Redesigning a nanobody against a DUF1127 protein

The target is a DUF1127 domain-containing protein from Rhodobacterales: MTTLVQTRARAVASLADSVVSFVRDLADASAKRAAYRDTVLQLRALGDRELDDLGVSRWDIETVARRSVYGA

The starting binder is a nanobody, numbered here sequentially along its chain: QVQLQESGGGLVQAGGSLRLSCAASGTTLSRRILGWYRQAPGKQREWVAGILFVSFARYADFVKGRFTISRDNAKNTVFLQMNSLKPEDTAVYYCNRAGSRTEDSDLPWGKGTQVTVSS

The two are predicted to dock like this:
């Protein structure tokens, strides 16, 4: 009797852990996408002098933003 | 109300080090492109360093590898580690968002923190 209750409780807990992990992974991906978009918008709003200070060509804005958020 | 508070400045001998902090209240610094600026008496404020997102950093040429910008989003804080300080680094240091369009910024300039480097 106790064994069946413990087995079901462990199965429910394991499923809950898998759901939490999946939701966290989705949230992390969504946060990085938002960070990428915010970075692009901010860089596009900079003047030429400020972009030059950062070493960013206006033509490389999307590449730099991707590298800053995703590392590539 | 939104405030930026710079701290960590002081008097230091040439060759010494200081770590500056800038804490924000009333707003979140995460995902902002942030920078450090400095202004010596009688000179215009100049850009020192900038950081995109978490750790993508850029520096003015005069820094020559002596300073490191970093951020801790959990503490809503940006830092400037300054090593090998020179007398010409003497100035008031400020943090703010990067950009020439800061007139509409929700990040008002703080009072800054004085860095004085003696020879």
């Amino acid at each position: 009797m106790t064994t069946l209750v413990q087995t079901r409780a462990r199965a429910v807990a394991s499923l809950a852990d898998s759901v939490v992990s999946f939701v966290r992974d989705l949230a992390d991906a969504s946060a990085k996408r938002a960070a990428y978009r915010d970075t692009v918008l901010q860089l596009r709003a900079l003047g030429d002098r400020e972009l030059d200070d950062l070493g960013v060509s206006r033509w490389d804005i999307e590449t730099v933003a991707r590298r800053s958020v995703y590392g590539a | 109300q939104v405030q930026l508070q710079e701290s960590g400045g002081g008097l230091v001998q040439a060759g010494g080090s200081l770590r500056l902090s800038c804490a924000a209240s009333g707003t979140t610094l995460s995902r902002r492109i942030l920078g450090w600026y400095r202004q010596a008496p009688g000179k215009q404020r100049e850009w020192v360093a900038g950081i995109l997102f978490v750790s993508f950093a850029r520096y003015a040429d005069f820094v020559k590898g002596r300073f490191t910008i970093s951020r801790d989003n959990a503490k809503n804080t940006v830092f400037l580690q300054m090593n090998s300080l020179k007398p010409e680094d003497t100035a008031v240091y400020y943090c703010n968002r990067a950009g020439s369009r800061t007139e509409d910024s929700d990040l008002p300039w703080g009072k800054g923190t004085q860095v004085t480097v003696s020879s």

Every structure and binding outcome below comes from computational prediction, not from measurement.

The first mutant changes the binder's phenylalanine 53 to proline, in the CDR2 loop. Of the starting design and this mutant, the better predicted binder is the mutant. Phe53 lies against the target's Ala35, Ser68 and Val69, whereas proline meets Thr39. Nearby, binder Val54 takes over the Val69 contact and Ser55 gains a hydrogen bond to the Ser68 backbone, although contacts from binder Arg31 to Ala35 and Phe56 to Arg67 are lost. Proline's rigid ring may favor a loop shape that fits the target's helices. This mutant becomes the incumbent, the design on which further replacements are made.

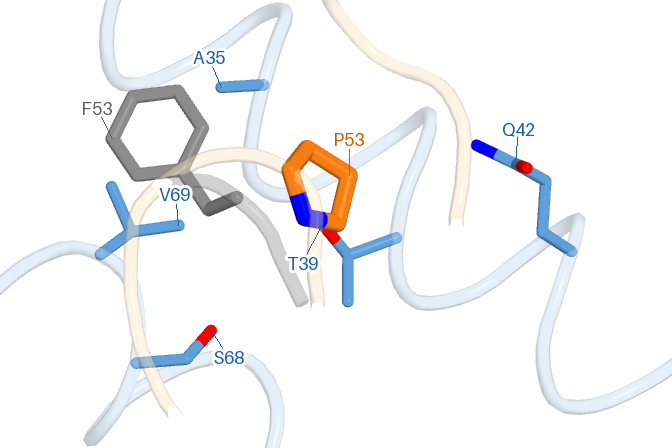
Phenylalanine 53 to proline, with the old side chain gray, the new one orange, and target Ala35, Thr39, Gln42, Ser68 and Val69 blue. Each close-up shows one of several predicted models, with close polar atoms joined by dashes; the text follows the consensus of the predictions, so the two can differ.

For serine 55 to glycine, also in CDR2, predicted binding is sharply down. The serine's hydrogen bond to the backbone of target Ser68 is no longer possible, and no reliable complex emerges. Losing that bond, loosening the loop, or both could be responsible.

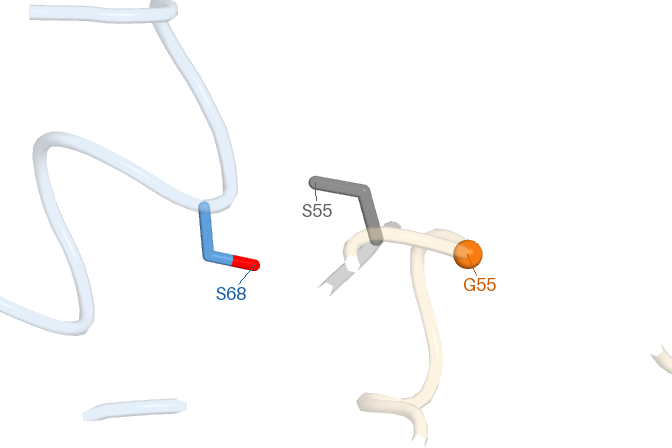
Serine 55 to glycine, beside target Ser68.

Carrying serine 55 to glycine together with phenylalanine 56 to leucine, the binder is predicted to be greatly impaired relative to the incumbent. This also removes a ring that rests on target Val64 and Ser68, and the binder cannot be placed with confidence. Gly55 alone is already very damaging, so little can be learned about leucine.

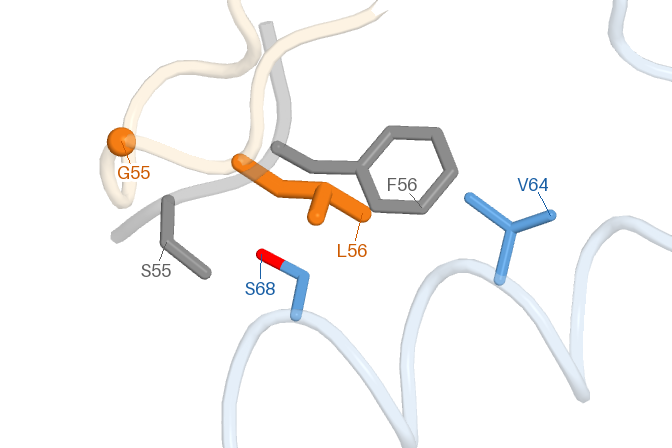
Serine 55 to glycine and phenylalanine 56 to leucine, with target Val64 and Ser68.

Between the incumbent and a CDR2 mutant with leucine 52 to glutamine, the better predicted binder is the incumbent, by far. Leu52 sits against target Ser68, while the mutant has no dependable docked position. A polar amide may be poorly accommodated where a hydrophobic side chain fits.

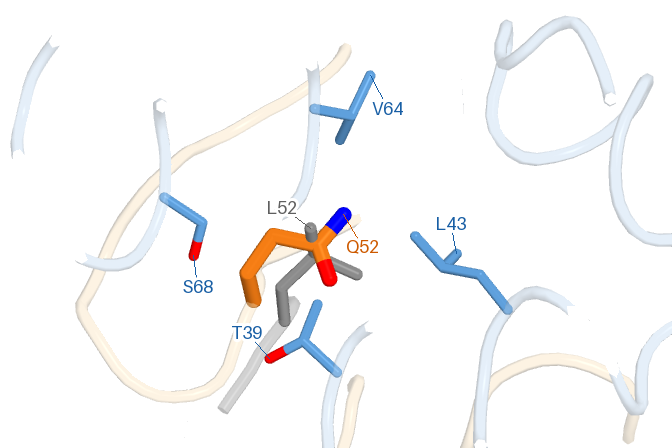
Leucine 52 to glutamine, among target Thr39, Leu43, Val64 and Ser68.

With leucine 52 to isoleucine, computed binding falls steeply. Isoleucine still touches target Ser68, and the backbones of binder residues 52 to 54 gain hydrogen bonds to it. However, binder Pro53 leaves Thr39, Val54 leaves Val69, and Ser55 loses its bond to Ser68. Hydrophobicity alone seems insufficient here: branching closer to the backbone may disturb how the loop sits.

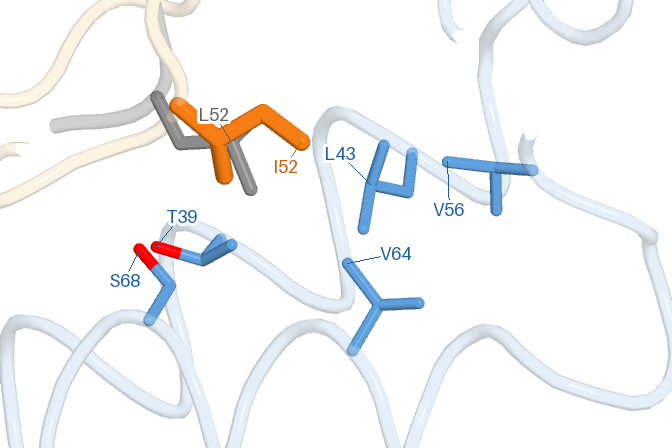
Leucine 52 to isoleucine, among target Thr39, Leu43, Val56, Val64 and Ser68.

With arginine 32 to tyrosine in CDR1 and arginine 58 to valine in CDR2, the nanobody is expected to bind less well than the incumbent. Either residue at 32 only grazes target Gln42. Val58 keeps contact with target Leu54 but cannot make arginine's hydrogen bond to its backbone. That is a plausible cost, though this mutant does not separate the two replacements.

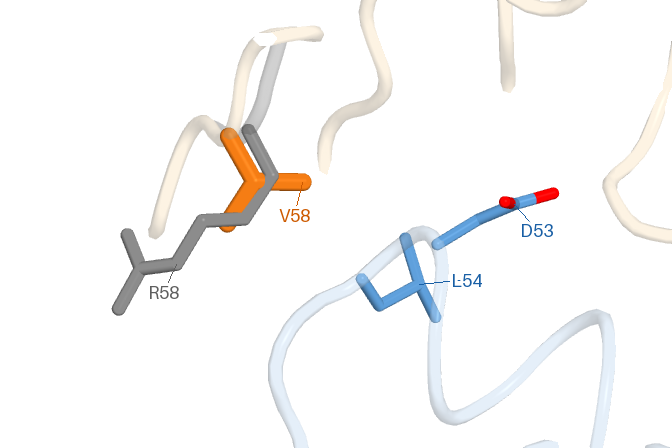
Arginine 58 to valine, beside target Asp53 and Leu54.

Of the incumbent and a CDR3 mutant with arginine 101 to isoleucine, neither is predicted to bind better. Arg101 forms a salt bridge with target Asp53 but also lies near the positive charge of target Arg49. Isoleucine makes no lasting contact, so giving up an attraction and a repulsion together may roughly balance. Arg101 stays.

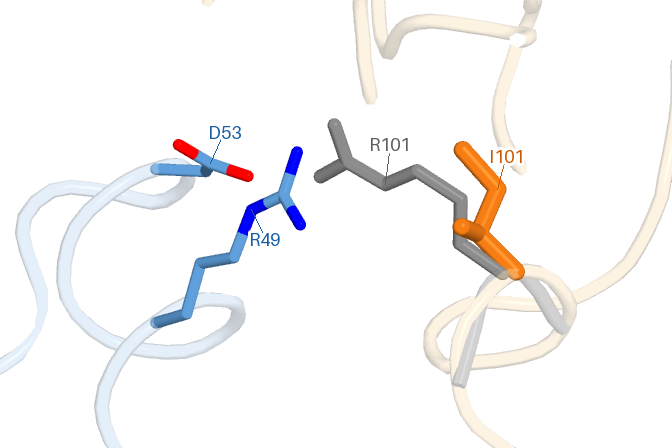
Arginine 101 to isoleucine, with target Arg49 and Asp53.

For valine 54 to glycine in CDR2 plus serine 100 to proline in CDR3, predicted binding is up. Gly54 largely gives up valine's contact with target Val69, while Pro100 brushes target Ala45 and Leu46, where serine had no steady partner. Binder Leu52 now reaches Thr39, the Pro53 backbone hydrogen-bonds to Ser68, and Ser55 bonds to the Ser68 backbone through its own backbone instead of its side chain. Binder Arg58 loses its hydrogen bond to target Leu54, and Ala98 eases away from Leu46. Glycine may let CDR2 settle closer, but neither replacement can be credited alone. Both enter the incumbent.

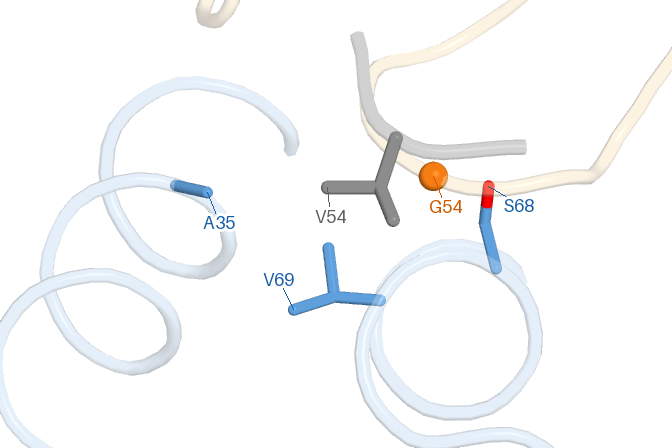
Valine 54 to glycine, near target Ala35, Ser68 and Val69.

Carrying arginine 32 to tyrosine alone, the binder is essentially unchanged in predicted binding. Tyrosine, like arginine, merely skims target Gln42, and new contacts from binder Gly99 to target Glu50 and from Pro100 to Ala45 bring no clear benefit. The replacement is not kept, but it suggests that Val58 was the costly half of the earlier pair.

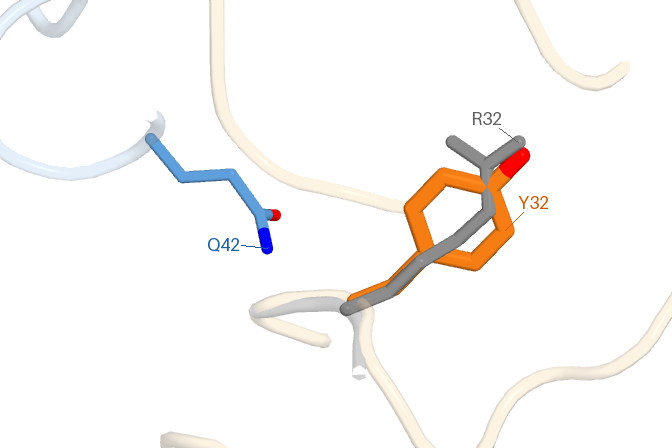
Arginine 32 to tyrosine, beside target Gln42.

When phenylalanine 56 to leucine is compared on its own with the incumbent, the incumbent is the better predicted binder. Leucine preserves the contact and backbone hydrogen bond with target Ser68 but loses target Val56 and Val64. The larger ring probably covers this hydrophobic patch better, and contacts gained by binder Arg58 and Pro100 do not compensate.

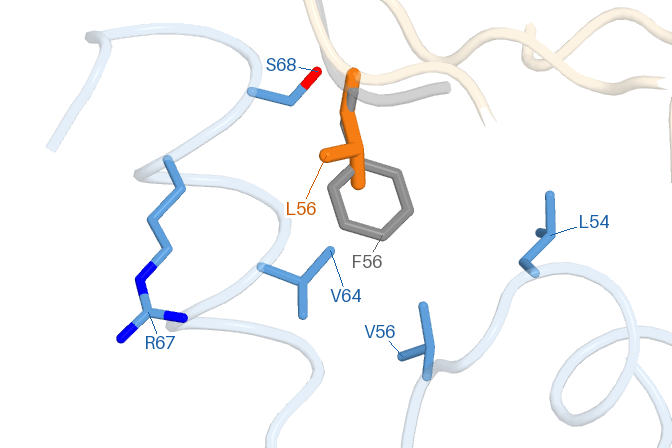
Phenylalanine 56 to leucine, among target Leu54, Val56, Val64, Arg67 and Ser68.

For arginine 32 to tyrosine with isoleucine 33 to methionine, both in CDR1, modelled binding drops a long way. Ile33 nestles against target Gln42 and Leu43, with a backbone hydrogen bond to Gln42, whereas the mutant yields no trustworthy complex. Since Tyr32 alone is neutral, suspicion falls on methionine, which is longer and more flexible than isoleucine.

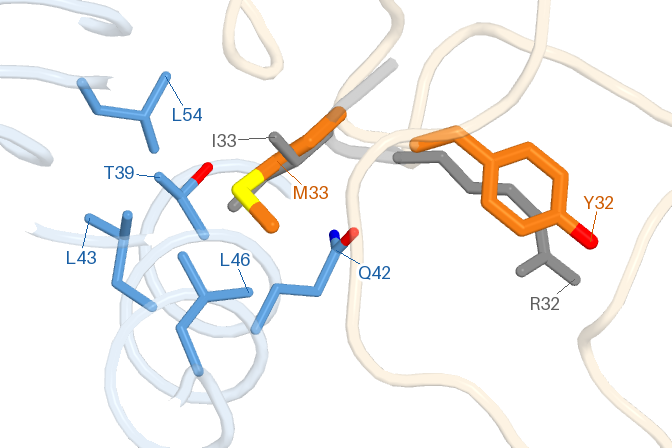
Arginine 32 to tyrosine and isoleucine 33 to methionine, with target Thr39, Gln42, Leu43, Leu46 and Leu54.

Bearing arginine 31 to tyrosine in CDR1 and alanine 98 to aspartate in CDR3, the binder is predicted to be much weaker than the incumbent. No convincing bound arrangement appears. Tyrosine cannot reproduce Arg31's salt bridge to target Asp38, and aspartate introduces a charge near the target's hydrophobic Leu46. Either could explain the result.

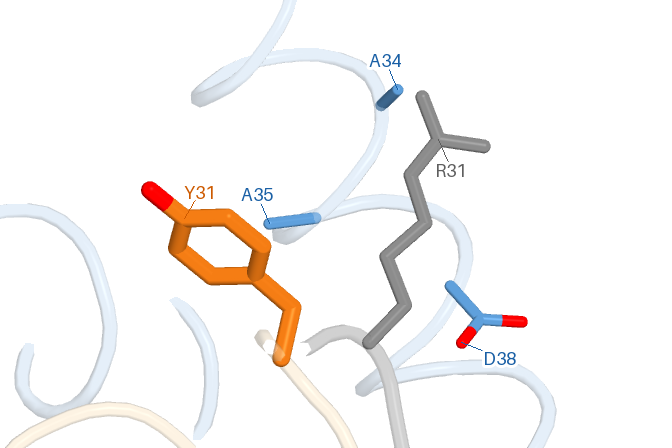
Arginine 31 to tyrosine, near target Ala34, Ala35 and Asp38.

Between proline 100 to methionine and the incumbent, the prediction favors the incumbent. Proline lightly touches target Ala45 and Leu46, while methionine lies against Gln42. The contacts do not explain the decline, though proline's stiffness may help shape CDR3.

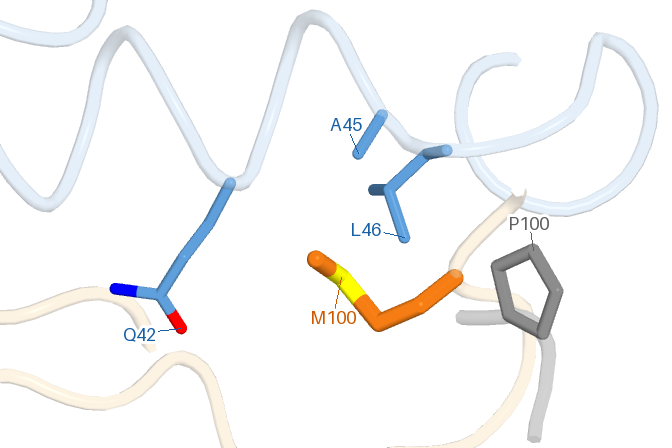
Proline 100 to methionine, near target Gln42, Ala45 and Leu46.

With arginine 58 to alanine, computed binding rises. Both side chains contact target Leu54, so the contacts offer no direct explanation. Arginine has already lost the hydrogen bond it had when valine was tried, and a methyl group may now supply the remaining contact without a long, charged chain to accommodate. Ala58 joins the incumbent.

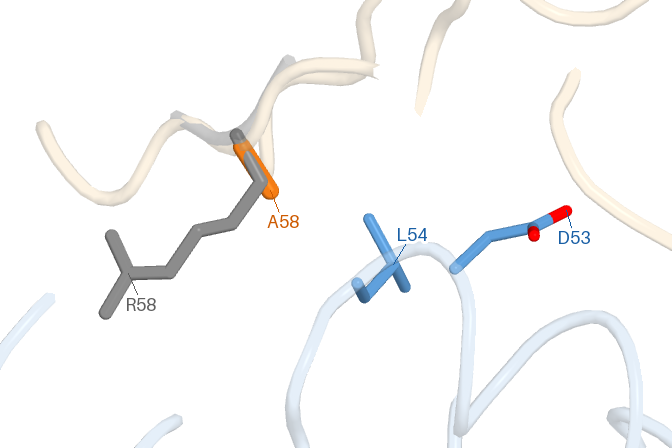
Arginine 58 to alanine, beside target Asp53 and Leu54.

Carrying proline 53 to valine and serine 55 to lysine, the binder is impaired in predicted binding. Val53 keeps the backbone hydrogen bond to target Ser68 but meets Ala35 instead of Thr39, and binder Arg31 loses Ala35. The backbone at 55 still bonds to Ser68's backbone, but no longer to its side chain. Either replacement could be unsettling the loop.

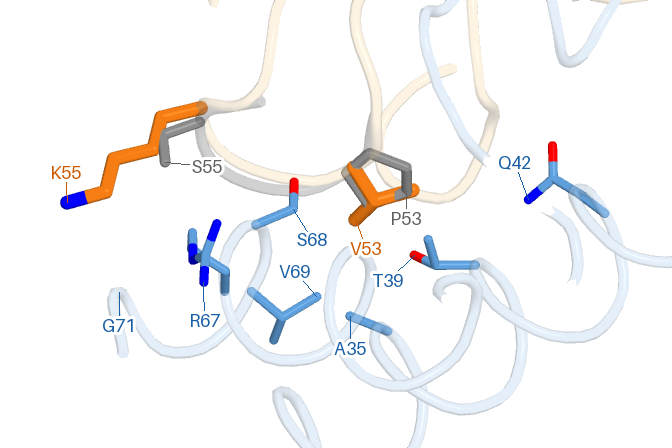
Proline 53 to valine and serine 55 to lysine, with target residues including Ala35, Thr39 and Ser68.

Of the incumbent and a CDR2 mutant with glycine 50 to aspartate and serine 55 to valine, the incumbent is expected to bind better. Asp50 presses on target Leu54, which glycine hardly reaches. Val55 keeps the backbone bonds to target Ser68 and adds packing, and binder Pro100 gains contact with target Gln42, Ala45 and Leu46. Placing a charge against leucine may outweigh these additions, although valine's effect is not isolated.

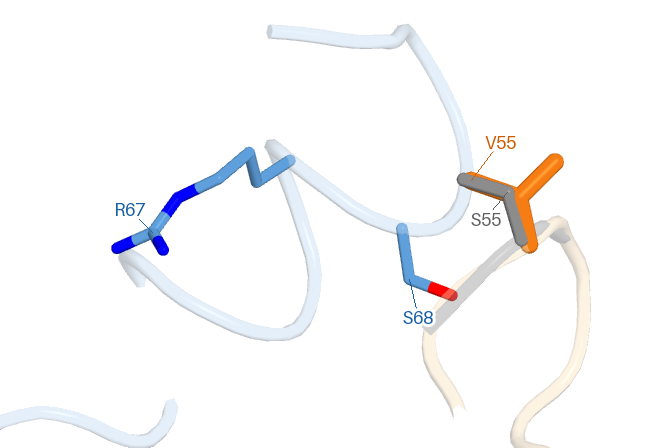
Serine 55 to valine, beside target Arg67 and Ser68.

For isoleucine 33 to leucine, predicted binding is down. Leucine retains the contacts with target Gln42 and Leu43, including the backbone hydrogen bond, and adds Thr39. No lost contact accounts for the result, but together with the methionine mutant it suggests that this site prefers isoleucine's shape.

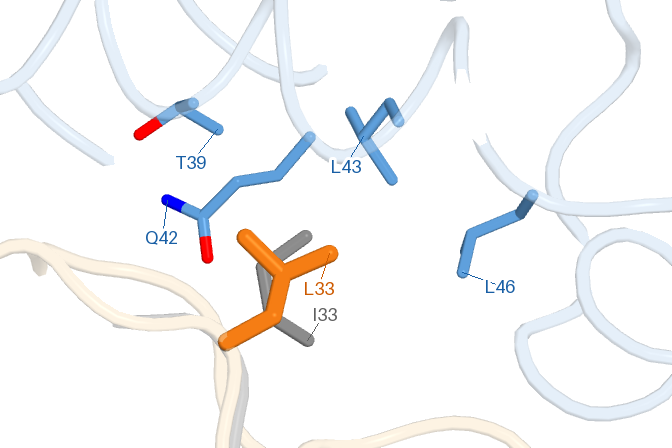
Isoleucine 33 to leucine, among target Thr39, Gln42, Leu43 and Leu46.

With glycine 99 to glutamine in CDR3, the binder is predicted to be about level with the incumbent. Both residues only skirt target Leu46 and Glu50. Binder Ala98 gains contact with Leu46 while Arg31 loses target Ala35, possibly an even trade. Gly99 stays.

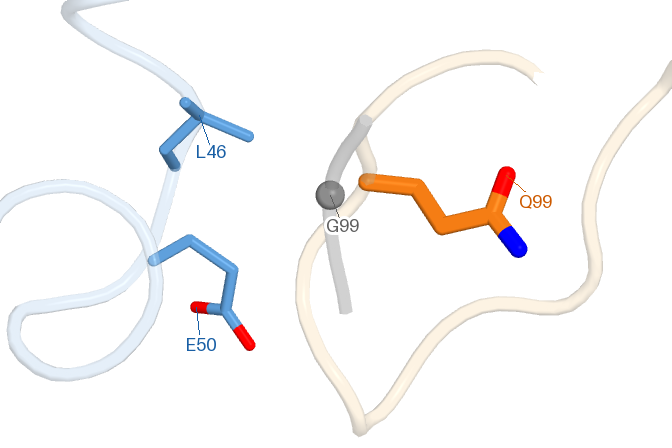
Glycine 99 to glutamine, near target Leu46 and Glu50.

Between glycine 54 to tyrosine and the incumbent, the better modelled binder is the incumbent. Glycine scarcely meets target Ser68 and Val69, whereas tyrosine spreads over target Lys32, Ala35 and Val69. Yet binder Ser55 loses a backbone hydrogen bond to Ser68, suggesting that the loop's fit matters more here than added side-chain contact.

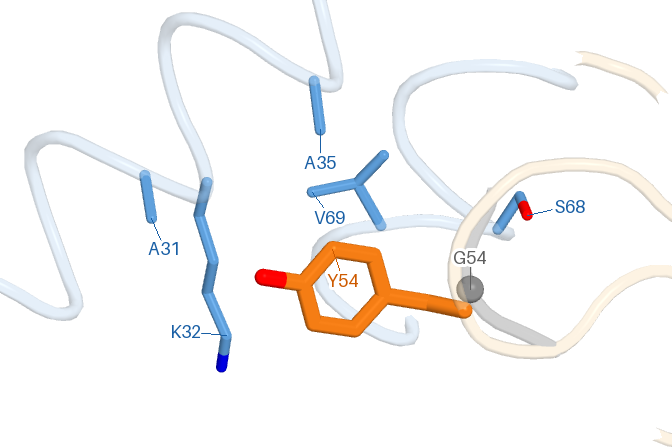
Glycine 54 to tyrosine, among target Ala31, Lys32, Ala35, Ser68 and Val69.

The best design overall carries phenylalanine 53 to proline, valine 54 to glycine, arginine 58 to alanine and serine 100 to proline. It is predicted to bind far better than the starting nanobody, with a confidently modelled interface.

Its sequence is: QVQLQESGGGLVQAGGSLRLSCAASGTTLSRRILGWYRQAPGKQREWVAGILPGSFAAYADFVKGRFTISRDNAKNTVFLQMNSLKPEDTAVYYCNRAGPRTEDSDLPWGKGTQVTVSS

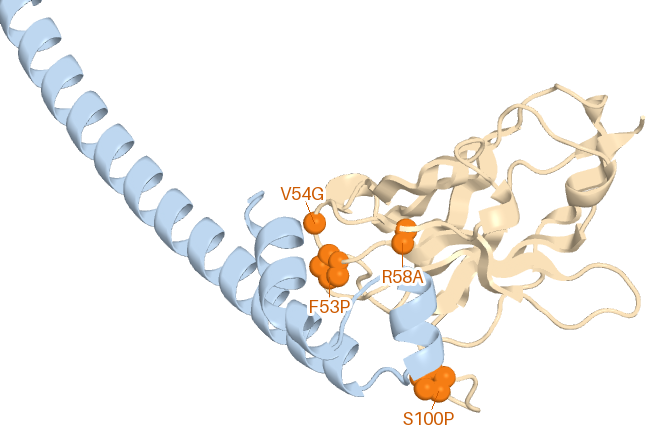
The final complex, with the target pale blue, the binder pale orange, and side chains that differ from the start as orange spheres.

The predictions favor a binder whose CDR2 backbone hydrogen-bonds to target Ser68 through positions 53, 55 and 56. That loop does best with leucine at 52 against target Thr39, Leu43 and Ser68, rigid proline at 53, glycine at 54, serine at 55, and an aromatic phenylalanine at 56 over target Val56 and Val64. A small alanine at 58 suits target Leu54. In CDR1, the favored residues are a positive Arg31 paired with target Asp38 and a branched, hydrophobic Ile33 against Gln42 and Leu43. Framework Trp47 contacts target Asp53 but is never varied. Proline is preferred to methionine at binder position 100, while 32, 99 and 101 tolerate the single replacements tried.

The predictions disfavor glycine at binder position 55, a polar glutamine at 52 and a bulky tyrosine at 54. Aspartate at 50 or 98, near the target's leucines, also looks risky, though each is tested only in a pair. Even conservative hydrophobic swaps at 33, 52 and 56 lower predicted binding, so this target appears to reward precise side-chain shape and loop fit more than extra contact.